# Side-chain swaps in a nanobody against ribonuclease VapC

The target was ribonuclease VapC from unclassified Syntrophaceae.

Target sequence: MSAEQFLVDTTVWVNFFRGGNDSLKERMAGLIADDRVCMTEIIIFELLRGARSQKEYKMLLKDFSALPALSLDAKALQTAWETAFLCRQRGLNIPALDTLIASIAIRHGVTLMHSDRHYDLLSRHTSLKALAL

Starting nanobody sequence: QVQLVESGGGLVQAGGSLRLSCTASGRTDDIRVMAWFRQAPGKERDRVSAILLLGGLKWYHDSVKGRFTISRDNAKNTVYLQMNSLKPEDTAVYYCAASDTLSVSRAENFEYWGQGTQVTVSS

Folding the sequences together gives this model.
Amino acid sequence: MSAEQFLVDTTVWVNFFRGGNDSLKERMAGLIADDRVCMTEIIIFELLRGARSQKEYKMLLKDFSALPALSLDAKALQTAWETAFLCRQRGLNIPALDTLIASIAIRHGVTLMHSDRHYDLLSRHTSLKALAL
Amino acid sequence: QVQLVESGGGLVQAGGSLRLSCTASGRTDDIRVMAWFRQAPGKERDRVSAILLLGGLKWYHDSVKGRFTISRDNAKNTVYLQMNSLKPEDTAVYYCAASDTLSVSRAENFEYWGQGTQVTVSS
């Protein structure tokens, strides 16, 4: 039986690096050690923008590039375009990058682990599987 | 390209302690995980503990959690395994392993291996 796979959103990574939550660190250690954590370029992009030095930037790039990558392929992008338009028509103000991340998770059939209410909204209007922390 | 050298194994009575060391040399910049495996006679290699450079995360197999502690000295490129409250079931050859990736659930995902060090725990 294959184990559930997670795409971990920027908000959870920020909480992870901020520290002070030992249960989050322990949960992440187990998931990473068991190959259940995925990454995508959009999330790397958001995280690397926040690097405070060139040393930190290089370290984070190496670390995040070592995780299994989920691609923003043509189908994920088409899902994102359709989702963004639908949300706009329904009066939902969802940031563009959040829509892209959600569409990657949908395309690859993984659960998005997050701490951002926009993903809860998206899960009510799409097939996104979301786990709020 | 990366060499791993273990030390610290030996014979100890149940309830005792040992500290294993693994020093990495060569092209170590790309290593993302260092781990300890063990292999008892007639058994497959089991992952005992790992230290992932992402956030300094430490992982332990349930059978050793609370008794074993993994740590790293970055200046010496050395990883330690402090083994306390040893049991006869801990008897095995212990191997240091290293990987360039974080896809590390299986032994075959590790590219670099030490020669192994024998740990024997007597009743």
């Amino acid at each position: 039986m294959s184990a559930e796979q997670f795409l971990v959103d920027t908000t959870v990574w920020v909480n992870f690096f901020r520290g002070g939550n030992d249960s989050l660190k322990e949960r992440m250690a187990g998931l990473i050690a068991d190959d259940r954590v995925c990454m995508t370029e959009i999330i790397i992009f958001e995280l690397l923008r926040g690097a405070r030095s060139q040393k930190e930037y290089k370290m984070l790039l190496k670390d995040f590039s070592a995780l299994p990558a989920l691609s923003l392929d043509a189908k994920a992008l088409q899902t994102a375009w359709e989702t963004a338009f639908l949300c706009r028509q329904r009066g939902l103000n969802i940031p563009a990058l959040d829509t892209l991340i959600a569409s990657i998770a949908i395309r690859h059939g993984v659960t998005l682990m997050h701490s951002d209410r926009h993903y809860d909204l998206l899960s009510r209007h799409t097939s996104l599987k979301a786990l709020a922390l | 390209q990366v060499q791993l050298v273990e030390s610290g194994g030996g014979l100890v009575q149940a309830g005792g302690s040992l500290r294993l060391s693994c020093t990495a040399s060569g092209r170590t910049d790309d290593i993302r995980v260092m781990a300890w495996f063990r292999q008892a006679p007639g058994k497959e290699r089991d992952r005992v503990s790992a230290i992932l450079l992402l956030g300094g995360l430490k992982w332990y197999h349930d059978s050793v959690k609370g008794r074993f502690t993994i740590s790293r000295d970055n200046a010496k490129n050395t990883v330690y395994l402090q083994m306390n409250s040893l049991k006869p079931e801990d008897t095995a050859v212990y191997y240091c392993a290293a990987s360039d990736t974080l896809s590390v659930s299986r032994a075959e995902n590790f590219e670099y291996w030490g020669q192994g060090t024998q740990v024997t725990v007597s009743s």

Binding was never measured, and every structure and outcome here is a computed prediction.

## Step 1: S103W

S103W was predicted to weaken binding sharply. Ser103, in the binder's CDR3, had only grazed target Asp35, Ala66 and Pro68. With tryptophan there, the nanobody could not be placed reliably, perhaps because a rigid, bulky ring fits poorly beside these residues. The parent sequence, meaning the best design so far, stayed unchanged.

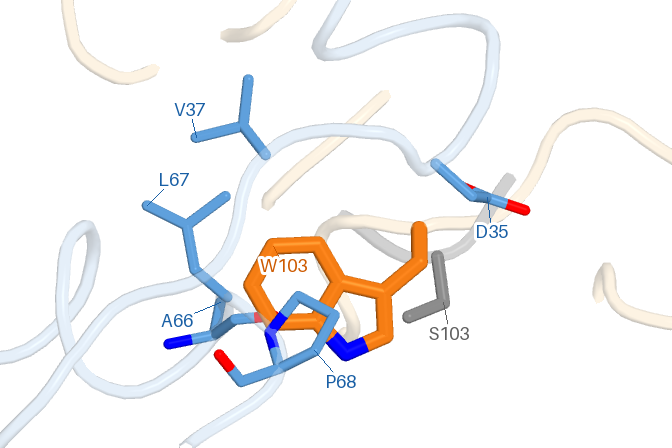
S103W overlaid on the earlier pose, with the old side chain gray, the new one orange, and target residues including Asp35, Ala66 and Pro68 blue. Throughout, dashed lines are the polar contacts of just the one model drawn; the discussion ignores those that don't recur across predictions.

## Step 2: L102I

Our model estimated that L102I greatly boosted binding. In CDR3, Leu102 had rested against target Ala66 and Leu67, with a backbone hydrogen bond to Ala66. Ile102 lay against target Asp63 and Leu67 instead.

Elsewhere, binder Asp30 gained a backbone hydrogen bond to target Lys62, and binder Arg32 no longer sat close to that lysine's like charge. Binder Val104 lost its backbone bond to target Asp35. Isoleucine branches nearer the backbone than leucine, which may have reseated the loop in a way that outweighed the lost bonds. The swap was kept.

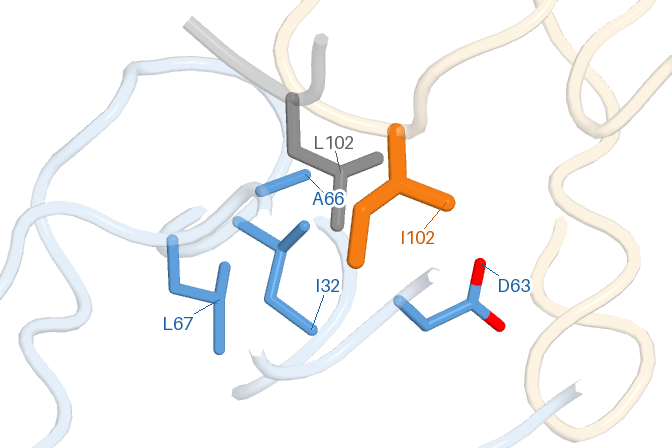
L102I beside target Ile32, Asp63, Ala66 and Leu67.

## Step 3: D100L/S103R

Were the binder to take on D100L/S103R, the predicted result would be an improvement in binding. Binder Ser103, by now hydrogen-bonded to target Asp35, became an arginine that formed a salt bridge with that acid and touched target Pro68. CDR3 position 100 kept its backbone hydrogen bond to target Lys62. The new charge pair is a plausible explanation, although neither swap was tested alone. Both entered the parent sequence.

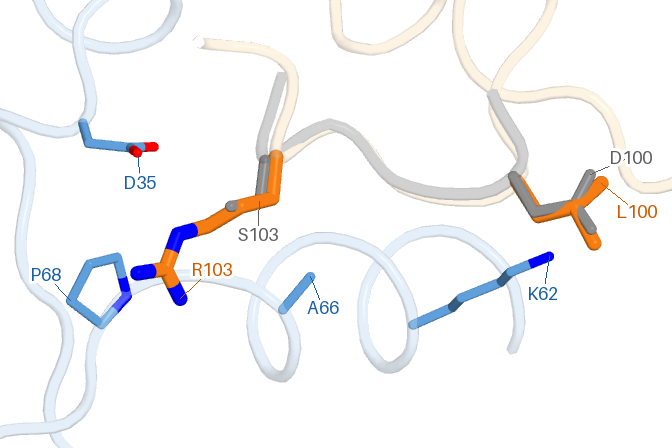
D100L/S103R with target Asp35, Lys62, Ala66 and Pro68.

## Step 4: R103N/S105N

For R103N/S105N, the computed effect was strongly unfavorable for binding. Binder Asn103, short and neutral, lost the salt bridge to target Asp35. Binder Asn105 still touched Asp35 but lacked serine's hydrogen bond to it and its contact with target Asp34. Binder Leu52 also parted from target Ile32. A looser hold on the acidic patch probably contributed, and the swaps were dropped.

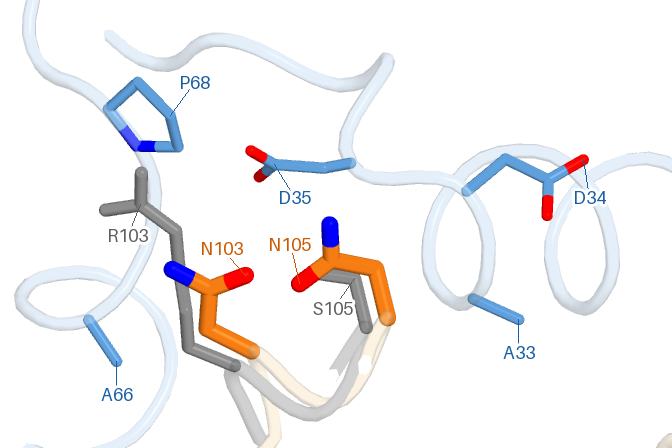
R103N/S105N near target Asp34, Asp35, Ala66 and Pro68.

## Step 5: L57Y/S105R

The binder was modified through L57Y/S105R, and its predicted affinity fell steeply. Leu57 in CDR2 had nestled against target Phe16, Lys25 and Ala29, while binder Ser105 had hydrogen-bonded to target Asp35. Either larger replacement might have crowded its site, but the variant gave no dependable complex to inspect. The parent sequence was retained.

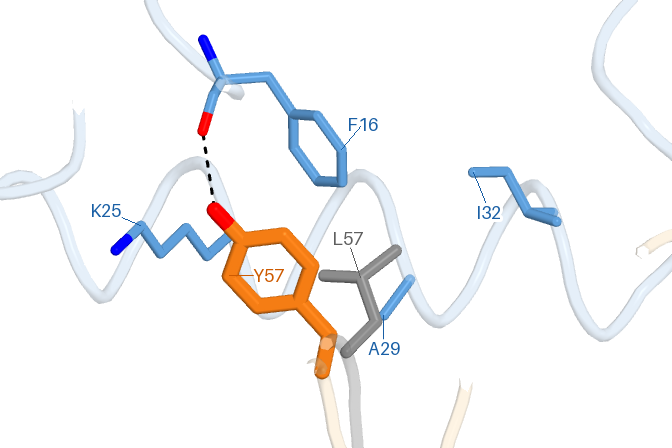
L57Y among target Phe16, Lys25, Ala29 and Ile32.

## Step 6: L54K

L54K weakened predicted binding severely. Leu54 in CDR2 had sat against an aromatic cluster on the target, formed by Trp13, Phe16 and Phe17. The lysine variant's position was uncertain, plausibly because burying a charge against this hydrophobic surface is costly. Leucine stayed.

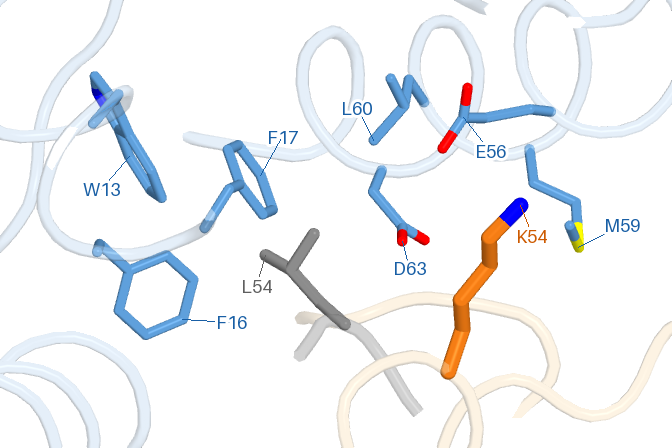
L54K overlaid on the earlier pose, near target Trp13, Phe16, Phe17 and Asp63.

## Step 7: S105A

Our model estimated that S105A left binding about the same. Binder Ala105 lost serine's hydrogen bond to target Asp35, but remained against Asp34 and Asp35 and formed a backbone hydrogen bond with target Ala33. The hydroxyl therefore seemed dispensable, or its loss was compensated. The parent sequence kept serine.

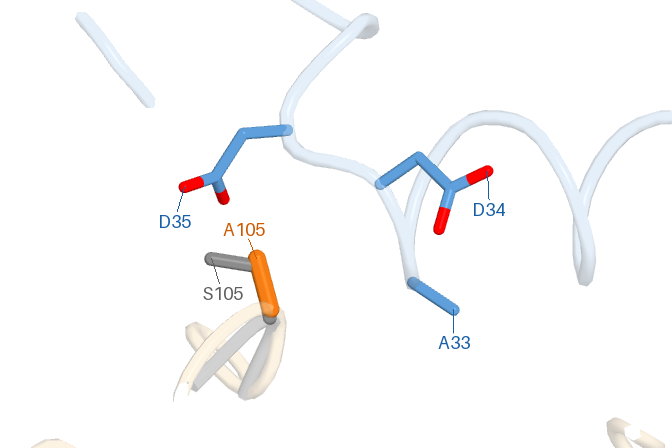
S105A beside target Ala33, Asp34 and Asp35.

## Step 8: G55Y/W59F

With G55Y/W59F in CDR2, the expected result was a large loss of binding. Binder Tyr55 reached target Phe17 and Leu60 but gave up glycine's backbone hydrogen bond to target Lys25, and binder Leu54 lost touch with target Trp13 and Phe17. Binder Phe59 preserved tryptophan's contacts with target Ala29 and Ala33. The tyrosine may have displaced its neighbor from the aromatic cluster, though the smaller ring at 59 could also have mattered. Neither swap was kept.

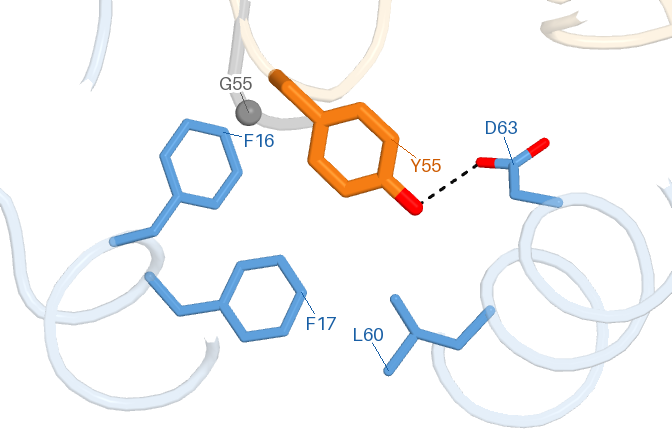
G55Y with target Phe16, Phe17, Leu60 and Asp63.

## Step 9: R32W/R103E

The modelled effect of R32W/R103E was highly unfavorable for binding. Arg32 in CDR1 had formed a salt bridge with target Asp63, as binder Arg103 had with target Asp35. No reliable arrangement emerged for the variant. Removing both positive charges, and putting an acid near Asp35, probably spoiled the charge match. The pair was discarded.

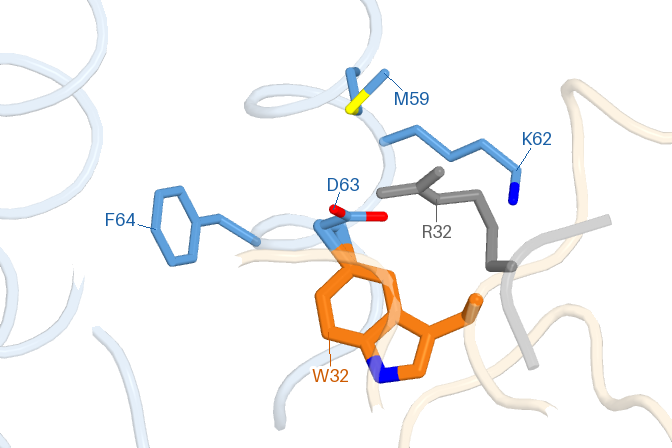
R32W near target Met59, Lys62, Asp63 and Phe64.

## Step 10: D30E/L100D

D30E/L100D was introduced, and the binder's computed affinity fell. Both positions kept their backbone hydrogen bonds to target Lys62, and Glu30 in CDR1 even added a salt bridge to it, so the contacts did not explain the decline. The parent sequence kept Asp30 and Leu100.

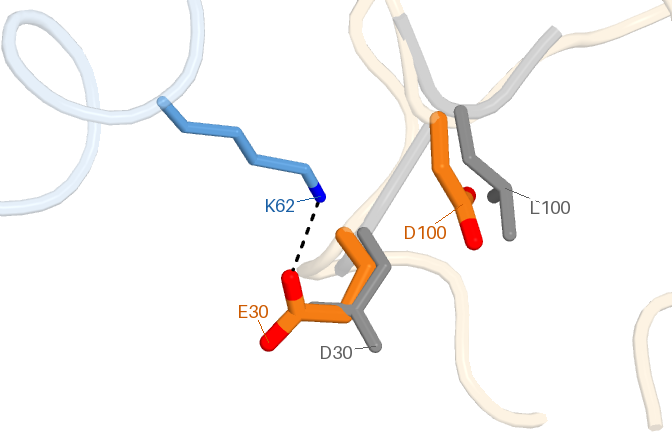
D30E/L100D around target Lys62.

## Step 11: L57F/R103K

L57F/R103K was predicted to weaken binding greatly. Binder Phe57 lost leucine's contact with target Ala29, and binder Lys103, though still positive, only brushed target Asp35 and Ala66. The backbone hydrogen bonds from binder Gly55 to target Lys25 and from binder Leu100 to target Lys62 also disappeared. New CDR3 contacts with target Ile32, Ala33 and Ala66 apparently could not compensate. Arginine's reach may matter as well as its charge, but the swaps were not separated. Both were dropped.

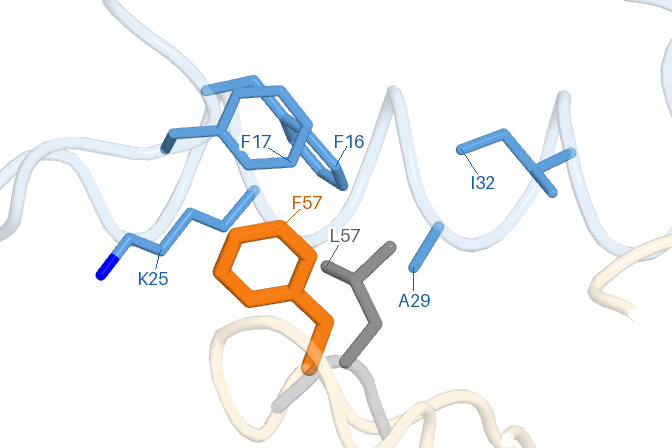
L57F among target Phe16, Lys25, Ala29 and Ile32.

## Step 12: L52R/L54I

Our model estimated that L52R/L54I diminished binding drastically. In CDR2, Leu52 had leaned on target Ile32, and Leu54 on the aromatic cluster. The variant could not be positioned with confidence. A charge beside Ile32 may have been the problem, as may the altered branching at 54. Both leucines remained.

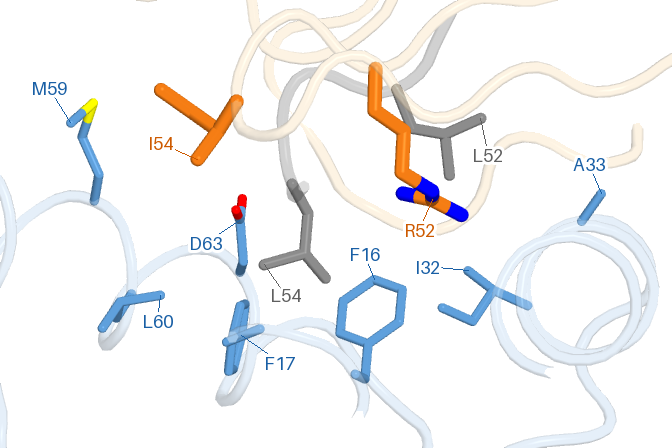
L52R/L54I overlaid on the earlier pose, near target Phe16, Phe17 and Ile32.

## Step 13: R32Y/L100E

Were the binder to adopt R32Y/L100E, a major loss of binding would be expected. Binder Arg32 had touched target Lys62 and paired with Asp63, while binder Leu100 had bonded to Lys62 through its backbone. The variant yielded no trustworthy complex. As in step 9, losing the Asp63 salt bridge was a possible cause, again confounded by a second swap. The parent sequence stood.

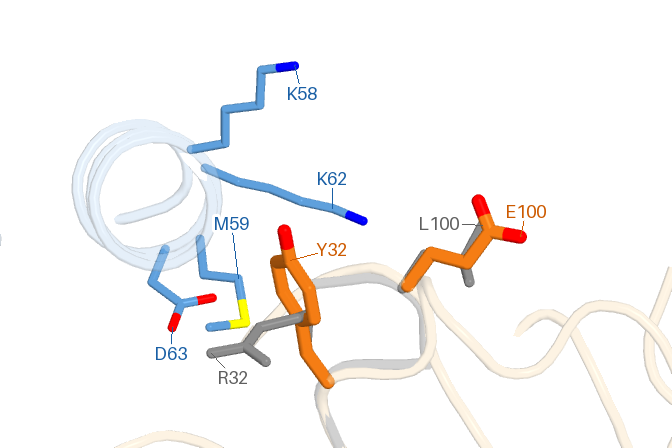
R32Y/L100E overlaid on the earlier pose, with target Lys58, Met59, Lys62 and Asp63.

## Step 14: L52F/V104I

For L52F/V104I, the predicted effect was favorable for binding. Binder Phe52 maintained the contact with target Ile32, and binder Ile104 settled against target Ala33, which valine had scarcely reached. Binder Thr101 gained contact with target Ala66, while binder Leu54 lost target Trp13. Somewhat larger hydrophobic side chains may have filled the interface more fully. Both swaps were carried forward.

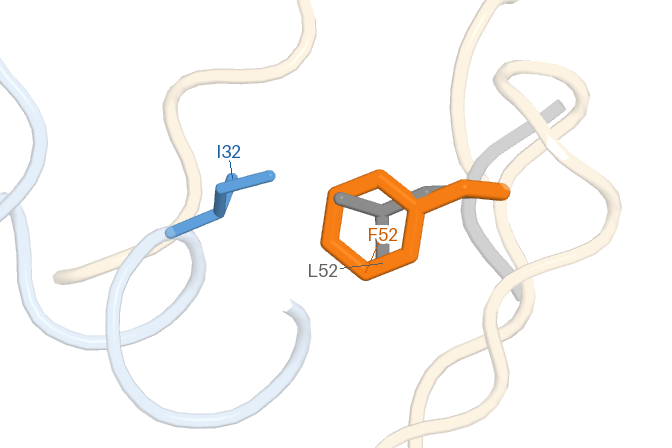
L52F beside target Ile32.

## Step 15: D30E/L57R

The binder was altered through D30E/L57R, and its modelled affinity dropped. Binder Glu30 lost the backbone bond to target Lys62 and found no stable partner. Binder Arg57 hydrogen-bonded to the backbone of target Phe16 and Gly20, but left Ala29 and brought its positive charge near target Lys25. Among other shifts, binder Gly55 lost its bond to Lys25, while binder Phe52 gained contacts with target Phe16 and Ala29. Repulsion and lost backbone bonds may have outweighed the gains. Neither swap was kept.

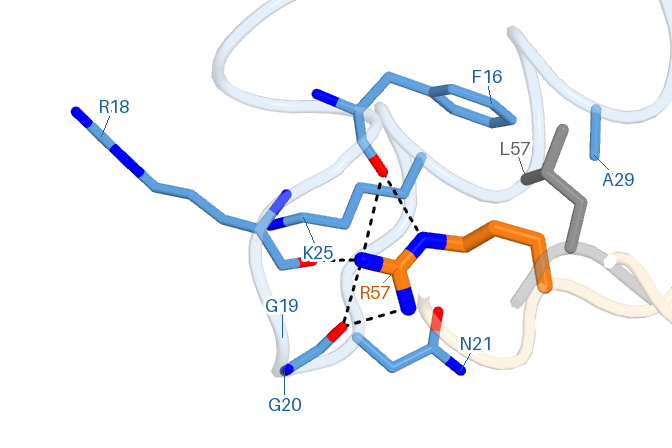
L57R near target Phe16, Gly20, Lys25 and Ala29.

## Final design: L52F/D100L/L102I/S103R/V104I

The best design came from step 14. It had a confidently modelled interface and was predicted to bind far better than the starting nanobody.

Final sequence: QVQLVESGGGLVQAGGSLRLSCTASGRTDDIRVMAWFRQAPGKERDRVSAIFLLGGLKWYHDSVKGRFTISRDNAKNTVYLQMNSLKPEDTAVYYCAASLTIRISRAENFEYWGQGTQVTVSS

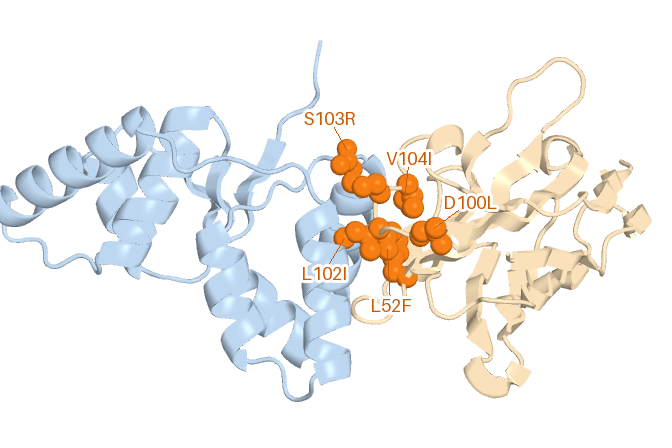
The whole final complex, with the target pale blue, the binder pale orange, and side chains that differ from the start as orange spheres.

## What this target wants from a binder

The predictions favored a hydrophobic CDR2 against the target's helices: binder Phe52 on target Ile32, Leu54 on Phe16 and Phe17, Leu57 on Phe16, Lys25 and Ala29, and Trp59 on Ala29 and Ala33, with Gly55 bonding to Lys25 through its backbone. In CDR3 they favored Ile102 against target Leu67, the only gain traced to a single swap. Binder Leu100 and Ile104 each arrived in a favorable pair, as did Phe52 and Arg103.

Positive binder side chains met the target's acids: Arg32 with Asp63, Arg103 with Asp35, and the unvaried framework residues Arg47 and Lys65 with Asp34 and Glu26. A small residue, serine or alanine, suited binder position 105.

The predictions argued most directly against lysine at binder position 54 and tryptophan at 103. With less certainty, because the swaps came in pairs, they also disfavored arginine at 52 or 57, aromatic rings at 55 or 57, acids at 100, glutamate at 30, larger residues at 105, and replacing Arg32 or Arg103.